The starting design is a 69-residue minibinder that lies along an exposed strand of MinC, the bacterial septum site-determining protein.

Target: PPPAGLTVRHPVRSGQVIYVPHGDLVVLSPVSSGAELIANDNIHVYAPLRGRAMAGAHNNADASIFCMSLEAEFVSIAGRYLMADEIPDEHRGKPARISVQNDGLVITRL

Starting binder: MKLSIRESPEEIDVELPPELRERPDLLTVELDLDGDIIIVAFPNLEAIEENREDLQEIIDQLEARAAAQ

Predicted starting complex, target first:
Amino acid sequence: PPPAGLTVRHPVRSGQVIYVPHGDLVVLSPVSSGAELIANDNIHVYAPLRGRAMAGAHNNADASIFCMSLEAEFVSIAGRYLMADEIPDEHRGKPARISVQNDGLVITRL
Amino acid sequence: MKLSIRESPEEIDVELPPELRERPDLLTVELDLDGDIIIVAFPNLEAIEENREDLQEIIDQLEARAAAQ
């Protein structure tokens, strides 16, 4: 049977890393600056994402990152990435979906 | 359940992503219940102790999932 992933109800704090090798990582609390989330499939942050998120880790370009406030230091999907200073101002601090399109990351408004 | 704390990533049972493999400064906690694996890393032992309840919630989730099969 396929793995169910992980749902995290507590804040993910600076210096912590959570890695989910199989399934989605769902976080229901803030992800602090200096925290890291890693998953092979999707990452859902129903809270502010201030740290780093790396989805689709084994070249799963169909993965997405969802967050309620895009304040990330770094986001990547399947090896394509954006640093904080590359995030367009119109998406900063806003609900967002990050996905791969044309071998690059695109941000769409939620 | 197999729970291990490692000061070096070399002895973790699952292949770690480079983001963790290249972090010898972190203590990694491997939570492995019959191949249902979650990895959580912390900067030091104090951080692990301060977050015991959070770790226990993850452990409880894995155990509940296994019991439901």
């Amino acid at each position: 049977p396929p793995p169910a992933g992980l749902t995290v109800r507590h804040p993910v704090r600076s210096g912590q890393v959570i890695y989910v090798p199989h399934g989605d990582l769902v976080v229901l609390s803030p992800v602090s600056s200096g925290a890291e989330l890693i998953a092979n499939d999707n990452i859902h942050v129903y809270a502010p994402l201030r740290g780093r998120a790396m989805a689709g880790a084994h070249n799963n370009a169909d993965a997405s990152i969802f967050c309620m406030s895009l304040e990330a230091e770094f986001v990547s999907i399947a090896g394509r990435y954006l640093m904080a200073d590359e995030i367009p101002d119109e998406h900063r601090g806003k609900p967002a979906r990050i996905s791969v399109q044309n071998d690059g990351l695109v941000i769409t408004r939620l | 359940m197999k729970l291990s704390i490692r000061e070096s990533p070399e002895e973790i049972d699952v292949e770690l992503p480079p983001e963790l493999r290249e972090r010898p400064d972190l203590l990694t906690v491997e939570l492995d219940l019959d191949g249902d694996i979650i990895i959580v890393a912390f900067p030091n032992l104090e951080a692990i102790e301060e977050n015991r309840e959070d770790l226990q919630e993850i452990i409880d989730q894995l155990e509940a999932r296994a019991a439901a099969q």

Binder I39 and A41, in the third strand, form backbone hydrogen bonds with target Y19 and V17. On one side, the binder's second helix follows the target's N-terminal stretch from A4 to Q16. On the other, binder P17, E19 and L20 cover a patch formed by target V17, Y19, I38 and M54. Every structure and effect described here comes from a prediction, and binding was never measured.

## Round 1: L27I

Binder L27, in the second strand, has no lasting contact with MinC. Can switching it to its isomer matter?

It can: L27I is predicted to strengthen binding and becomes the parent, the design on which further mutations are made. I27 also stays clear of the target, so the gain may reflect isoleucine's preference for strands.

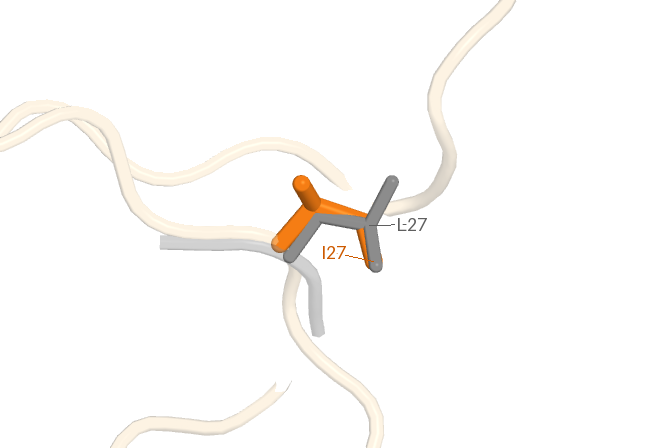
L27I is shown with the old side chain gray and the new one orange; target residues, blue in close-ups, are too distant to appear here. Here and below, any dashes link polar atoms that lie close in one sampled model; the discussion ignores those that don't recur across predictions.

## Round 2: T28V/N44S

Neither binder T28, in the second strand, nor N44, in a loop, steadily touches the target. What does T28V/N44S do?

Predicted binding strengthens, and both mutations join the parent. Neither new residue engages MinC, so the contacts offer no explanation.

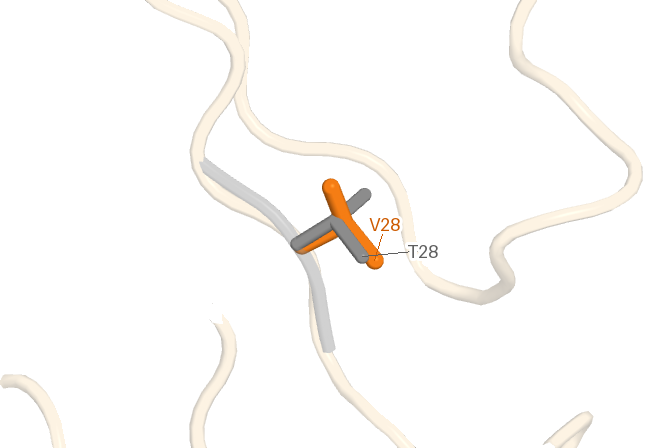
T28V is shown with no target residue in range.

## Round 3: Q61L/R65Y

In the binder's second helix, Q61 hydrogen-bonds to the backbone of target T7, while R65 bonds to that of G5 and rests on A4. Can the more hydrophobic Q61L/R65Y take their place?

The pair is predicted to weaken binding greatly and is dropped. The binder can no longer be placed reliably. Lost backbone hydrogen bonds are a plausible cause, though either mutation could be responsible.

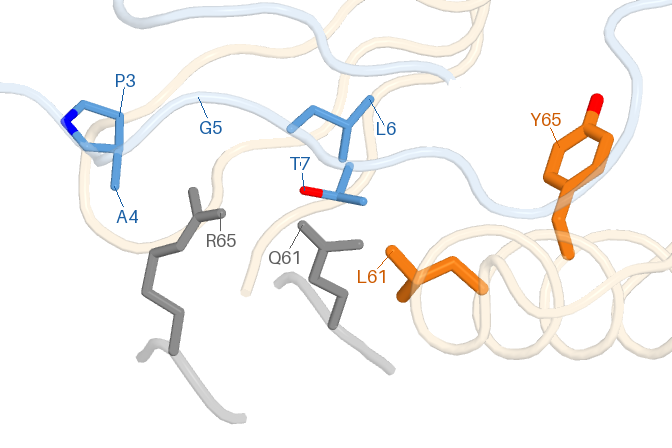
Q61L/R65Y is laid onto the parent's pose beside target P3 through T7.

## Round 4: F42H/E57Q

Binder F42, in the third strand, lies against target Q16, and helical E57 grazes target R9 and H10. How does F42H/E57Q fare?

Modelled binding is much weaker, so the parent stays. Both new residues keep similar contacts, but binder D36 loses target H22. Histidine may pack less well than phenylalanine, or removing a negative charge near R9 may cost attraction.

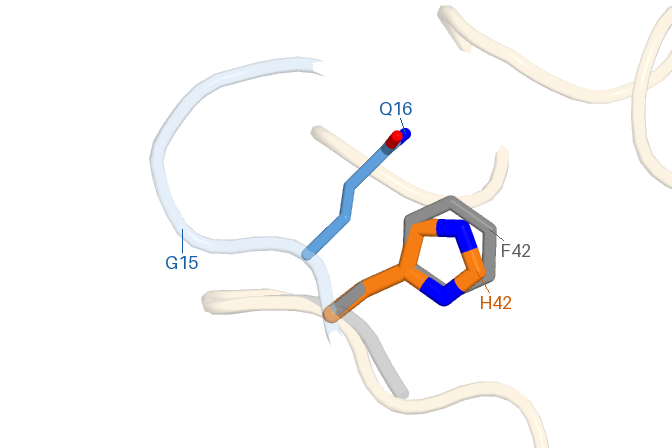
F42H appears beside target G15 and Q16.

## Round 5: A41V/D54E

Binder A41 pairs with target V17, while helical D54 has a backbone hydrogen bond with target H10 and a salt bridge with R13. Is there room for A41V/D54E?

Apparently not: predicted binding weakens sharply, and the pair is discarded. V41 adds packing on V17 and E54 keeps the salt bridge, but the hydrogen bonds to target H10 and H22 disappear. Either larger side chain might disturb a close fit.

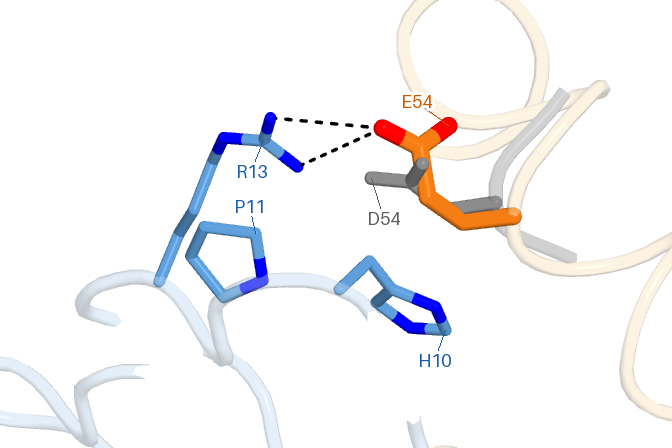
D54E is shown with target H10, P11 and R13.

## Round 6: E15V/L20K

Binder loop residue E15 has no steady partner, whereas L20, in the first helix, nestles against target V17, Y19 and I38. What follows from E15V/L20K?

This is predicted to weaken binding and is not kept. V15 reaches target I38 and A57, K20 moves to target F74, and binder P17 and E19 lose their packing. A charged lysine probably suits the hydrophobic patch poorly.

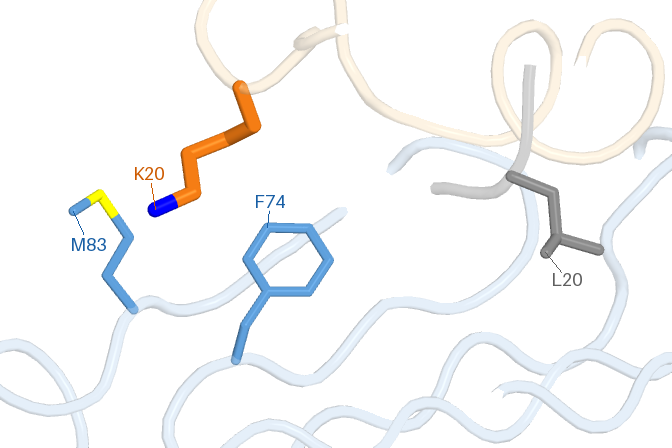
L20K is shown near target F74 and M83, with the old binder laid onto the new pose.

## Round 7: I58L/L62F

Binder I58 and L62 both touch target L6 from the second helix. How does the interface respond to I58L/L62F?

Computed binding weakens, leaving the parent in place. L58 shifts to target V8, and F62 only brushes L6. Side-chain shape seems to matter here as well as hydrophobicity.

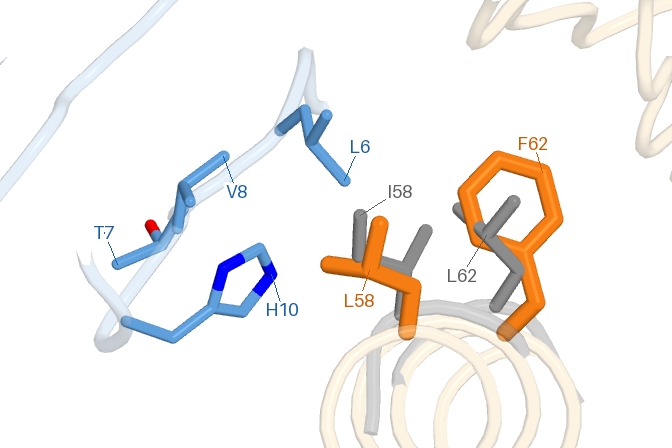
I58L/L62F appears with target L6, T7, V8 and H10.

## Round 8: A41S

Binder A41 holds target V17 through its backbone. What if A41S adds just a hydroxyl?

That alone is predicted to weaken binding, so alanine stays. S41 keeps the pairing and touches V17, while binder D36 loses its packing on target H22. A polar group may be unwelcome beside the nonpolar valine.

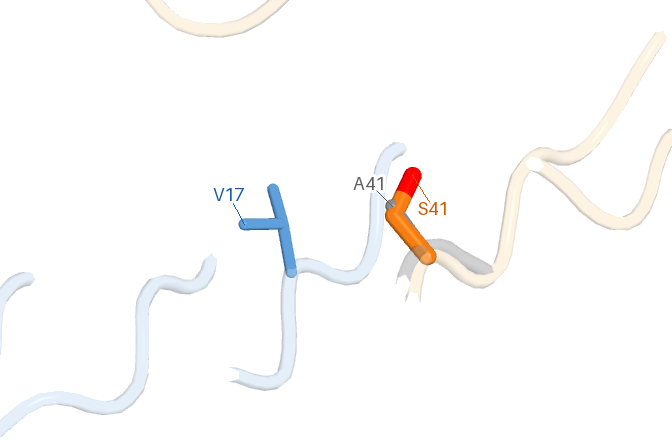
A41S is shown next to target V17.

## Round 9: A41K/Q61K

Binder A41 and Q61 hydrogen-bond to the target backbone at V17 and T7. Do the two lysines of A41K/Q61K suit these sites?

Predicted binding is far weaker, with no dependable placement of the binder, and both are rejected. Bulk and charge may disrupt the strand pairing, and lysine cannot accept a hydrogen bond as glutamine's amide can.

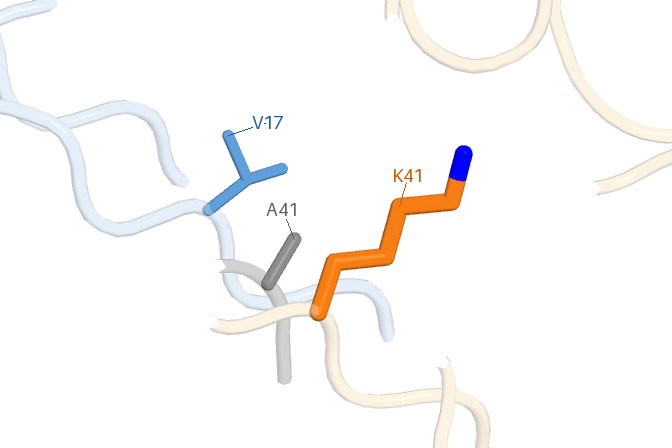
A41K is shown next to target V17.

## Round 10: S8N/I27L

Binder S8, in a loop, and I27, in the second strand, both lack stable target contacts. Does S8N/I27L make a difference?

It weakens modelled binding and is set aside. Neither new residue meets MinC, yet binder D36 lets go of target H22. The result fits the preference for isoleucine in round 1, although S8N may contribute.

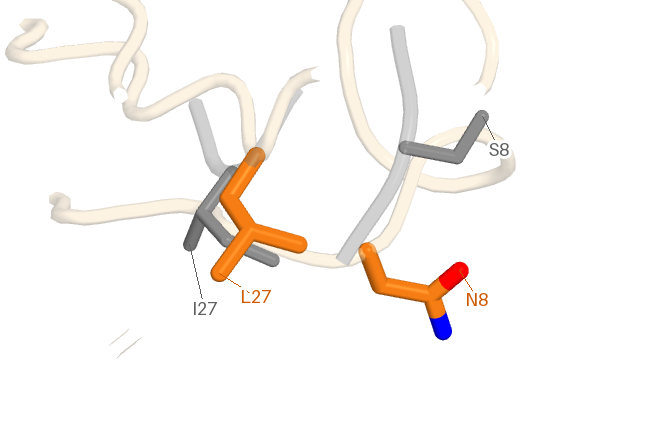
S8N/I27L is shown with the old binder laid onto the new pose and no target residue nearby.

## Round 11: I12V/R65Y

Binder loop residue I12 makes no regular target contact, while R65 touches target A4 and bonds to the G5 backbone. What happens with I12V/R65Y?

The pair is predicted to strengthen binding and becomes the parent. Y65 keeps the A4 contact and hydrogen-bonds to the backbone of target P2, and binder L16 now meets target Y19. A ring tipped with a hydroxyl plausibly suits this proline-rich stretch, though I12V may share the credit. In hindsight, Q61L looks the likelier problem in round 3.

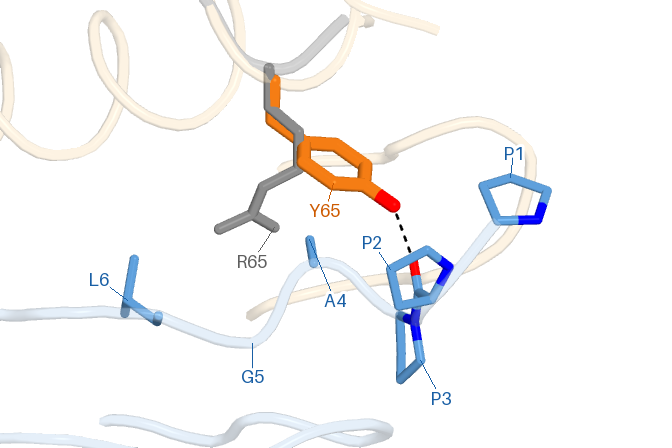
R65Y appears alongside target P1 through L6.

## Round 12: R23W/Q61Y

Binder loop residue R23 forms a salt bridge with target E36, and Q61 bonds to target T7. Can the aromatic rings of R23W/Q61Y serve instead?

Binding is expected to weaken greatly, so the parent stands. No trustworthy bound arrangement emerges, perhaps because two specific polar interactions give way to bulky rings.

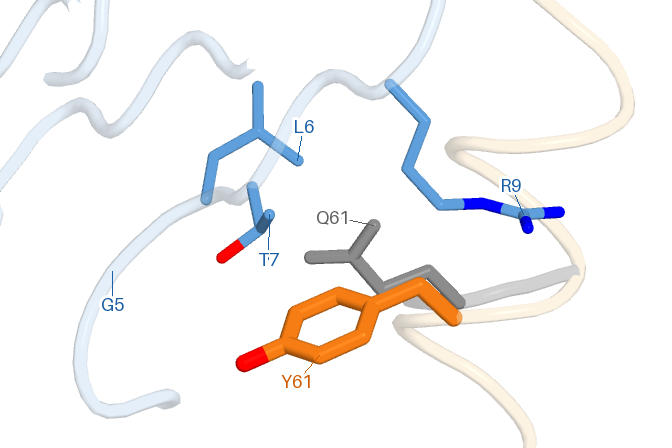
Q61Y is shown with target G5, L6, T7 and R9.

## Round 13: E19A

Binder E19, in the first helix, leans on target M54. What does trimming it with E19A do?

Predicted binding is essentially unchanged, and the parent keeps E19. Alanine still touches M54, suggesting that this contact does not need the carboxylate.

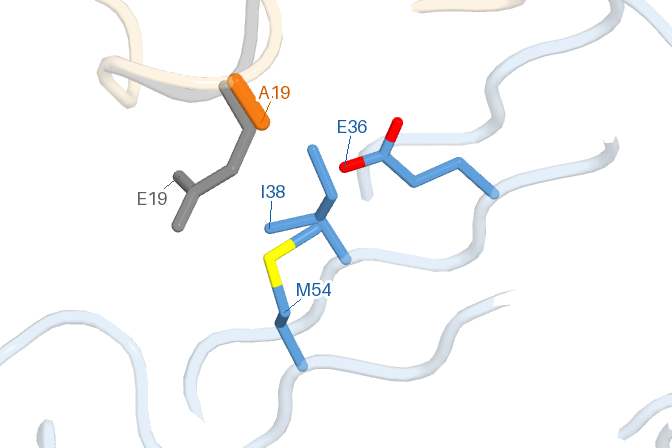
E19A appears near target E36, I38 and M54.

## Round 14: D36Q/P43A

Binder D36, in the third strand, touches target H22, and loop residue P43 sits against target G15. How does D36Q/P43A compare?

It is predicted to weaken binding and is dropped. Q36 turns to target P3 and bonds to the A4 backbone, while A43 hardly reaches G15. The new contacts apparently fail to make up for the old ones or for proline's rigidity.

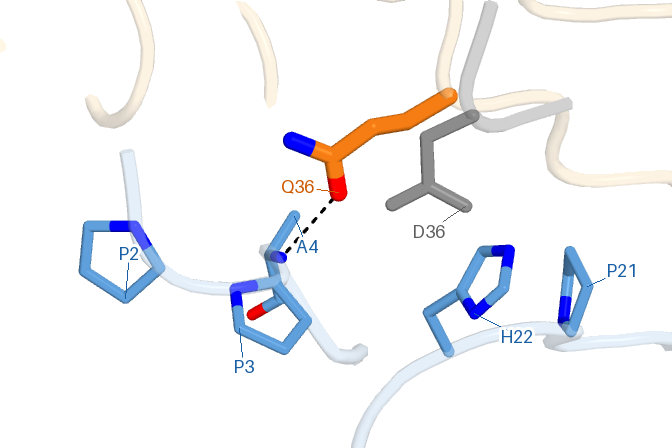
D36Q is shown among target P2, P3, A4, P21 and H22.

## Round 15: Q61N

Binder Q61 lies against target T7 and bonds to its backbone. Can Q61N do the same with an amide one carbon shorter?

Modelled binding weakens, so glutamine remains. N61 loses the hydrogen bond and only skims target T7 and R9. Together with the leucine, lysine and tyrosine variants, this suggests that both the amide and its reach matter.

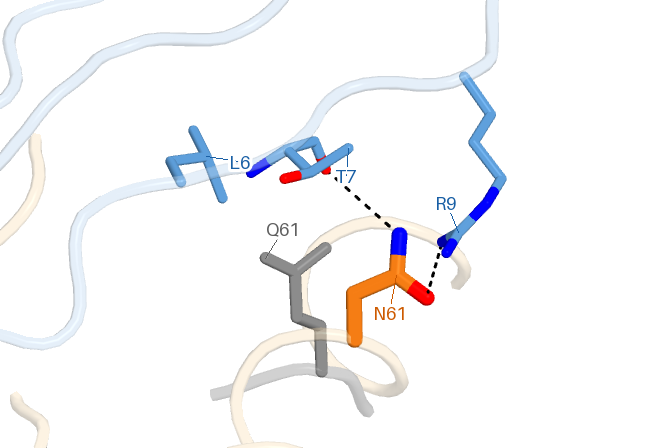
Q61N appears beside target L6, T7 and R9.

## Round 16: L26I/N51W

Binder loop residue L26 lightly touches target G15 and V17, while N51, in the second helix, hydrogen-bonds to target R13 and Q16. What comes of L26I/N51W?

Predicted binding weakens steeply, and neither mutation is kept. I26 has no lasting contact, and W51 rests on R13 and Q16 without hydrogen bonds. Packing is probably a poor substitute with such polar partners.

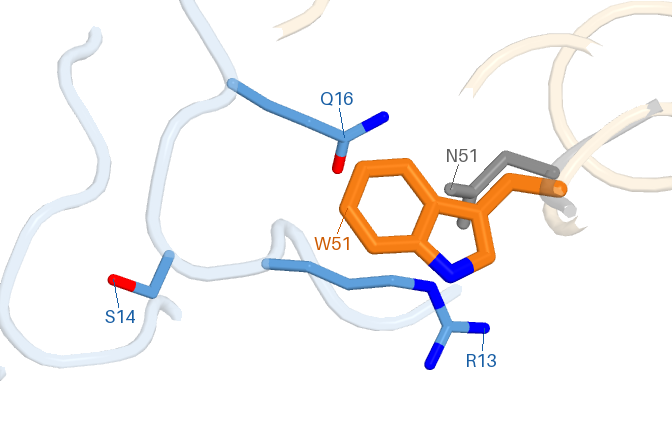
N51W is shown with target R13, S14 and Q16.

## Round 17: P17A/I38A

Binder loop residue P17 covers target Y19 and I38. The binder's own I38, in the third strand, makes only glancing contacts, including target L6 and V20. Are these side chains dispensable in P17A/I38A?

The pair is predicted to weaken binding greatly and is rejected. A17 gains a backbone hydrogen bond to Y19, but both it and binder L20 lose target I38. A38 remains marginal, and binder L62 loses target L6. The larger side chains may support their neighbours' packing.

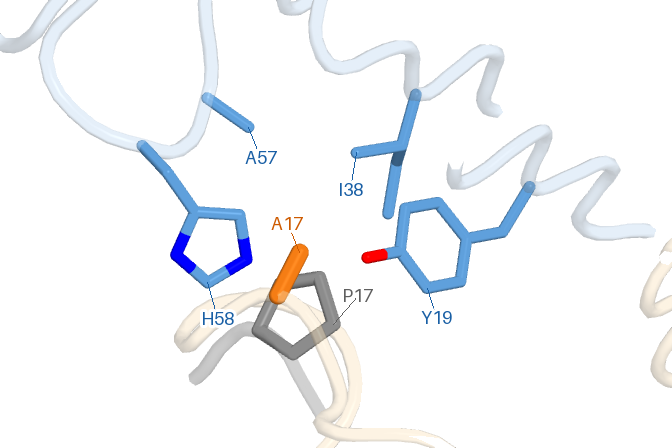
P17A appears with target Y19, I38, A57 and H58.

## What MinC wants from a binder

The best design is the parent from round 11, carrying I12V/L27I/T28V/N44S/R65Y. It has a confidently modelled interface and is predicted to bind far more strongly than the starting design.

Final binder: MKLSIRESPEEVDVELPPELRERPDLIVVELDLDGDIIIVAFPSLEAIEENREDLQEIIDQLEAYAAAQ

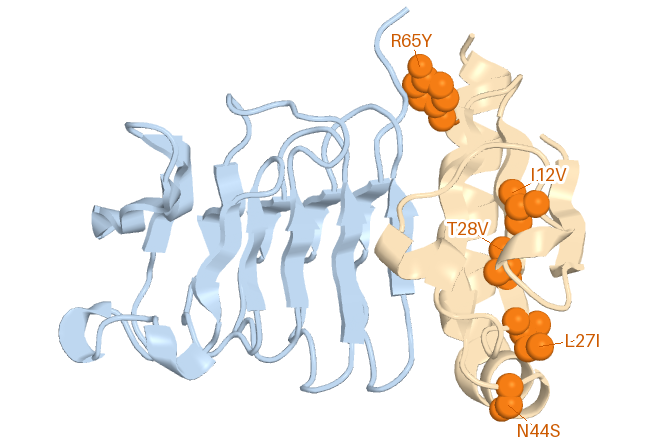
The final complex shows the target in pale blue and the binder in pale orange, with mutated side chains as orange spheres.

The predictions favor a binder strand that pairs with target V17 and Y19, with I39 for packing and a small, nonpolar alanine at 41. Binder L16, P17 and L20 supply nonpolar cover for the patch around target Y19, and F42 and P43 sit over target Q16 and G15.

Along the binder's second helix, they favor polar N51, acidic D54 and acidic E57 facing target Q16, R13, H10 and R9, with aliphatic I58 and L62 on target L6. Glutamine at 61 reaches the target backbone, as does tyrosine at 65. Away from the interface, isoleucine is preferred to leucine at binder position 27.

The predictions disfavor serine at binder 41 and a shorter amide at 61. With less certainty, since these mutations came in pairs, they also argue against charge at binder 20, bulk at 41, large rings at 23, 51 or 61, and trimming P17 and I38.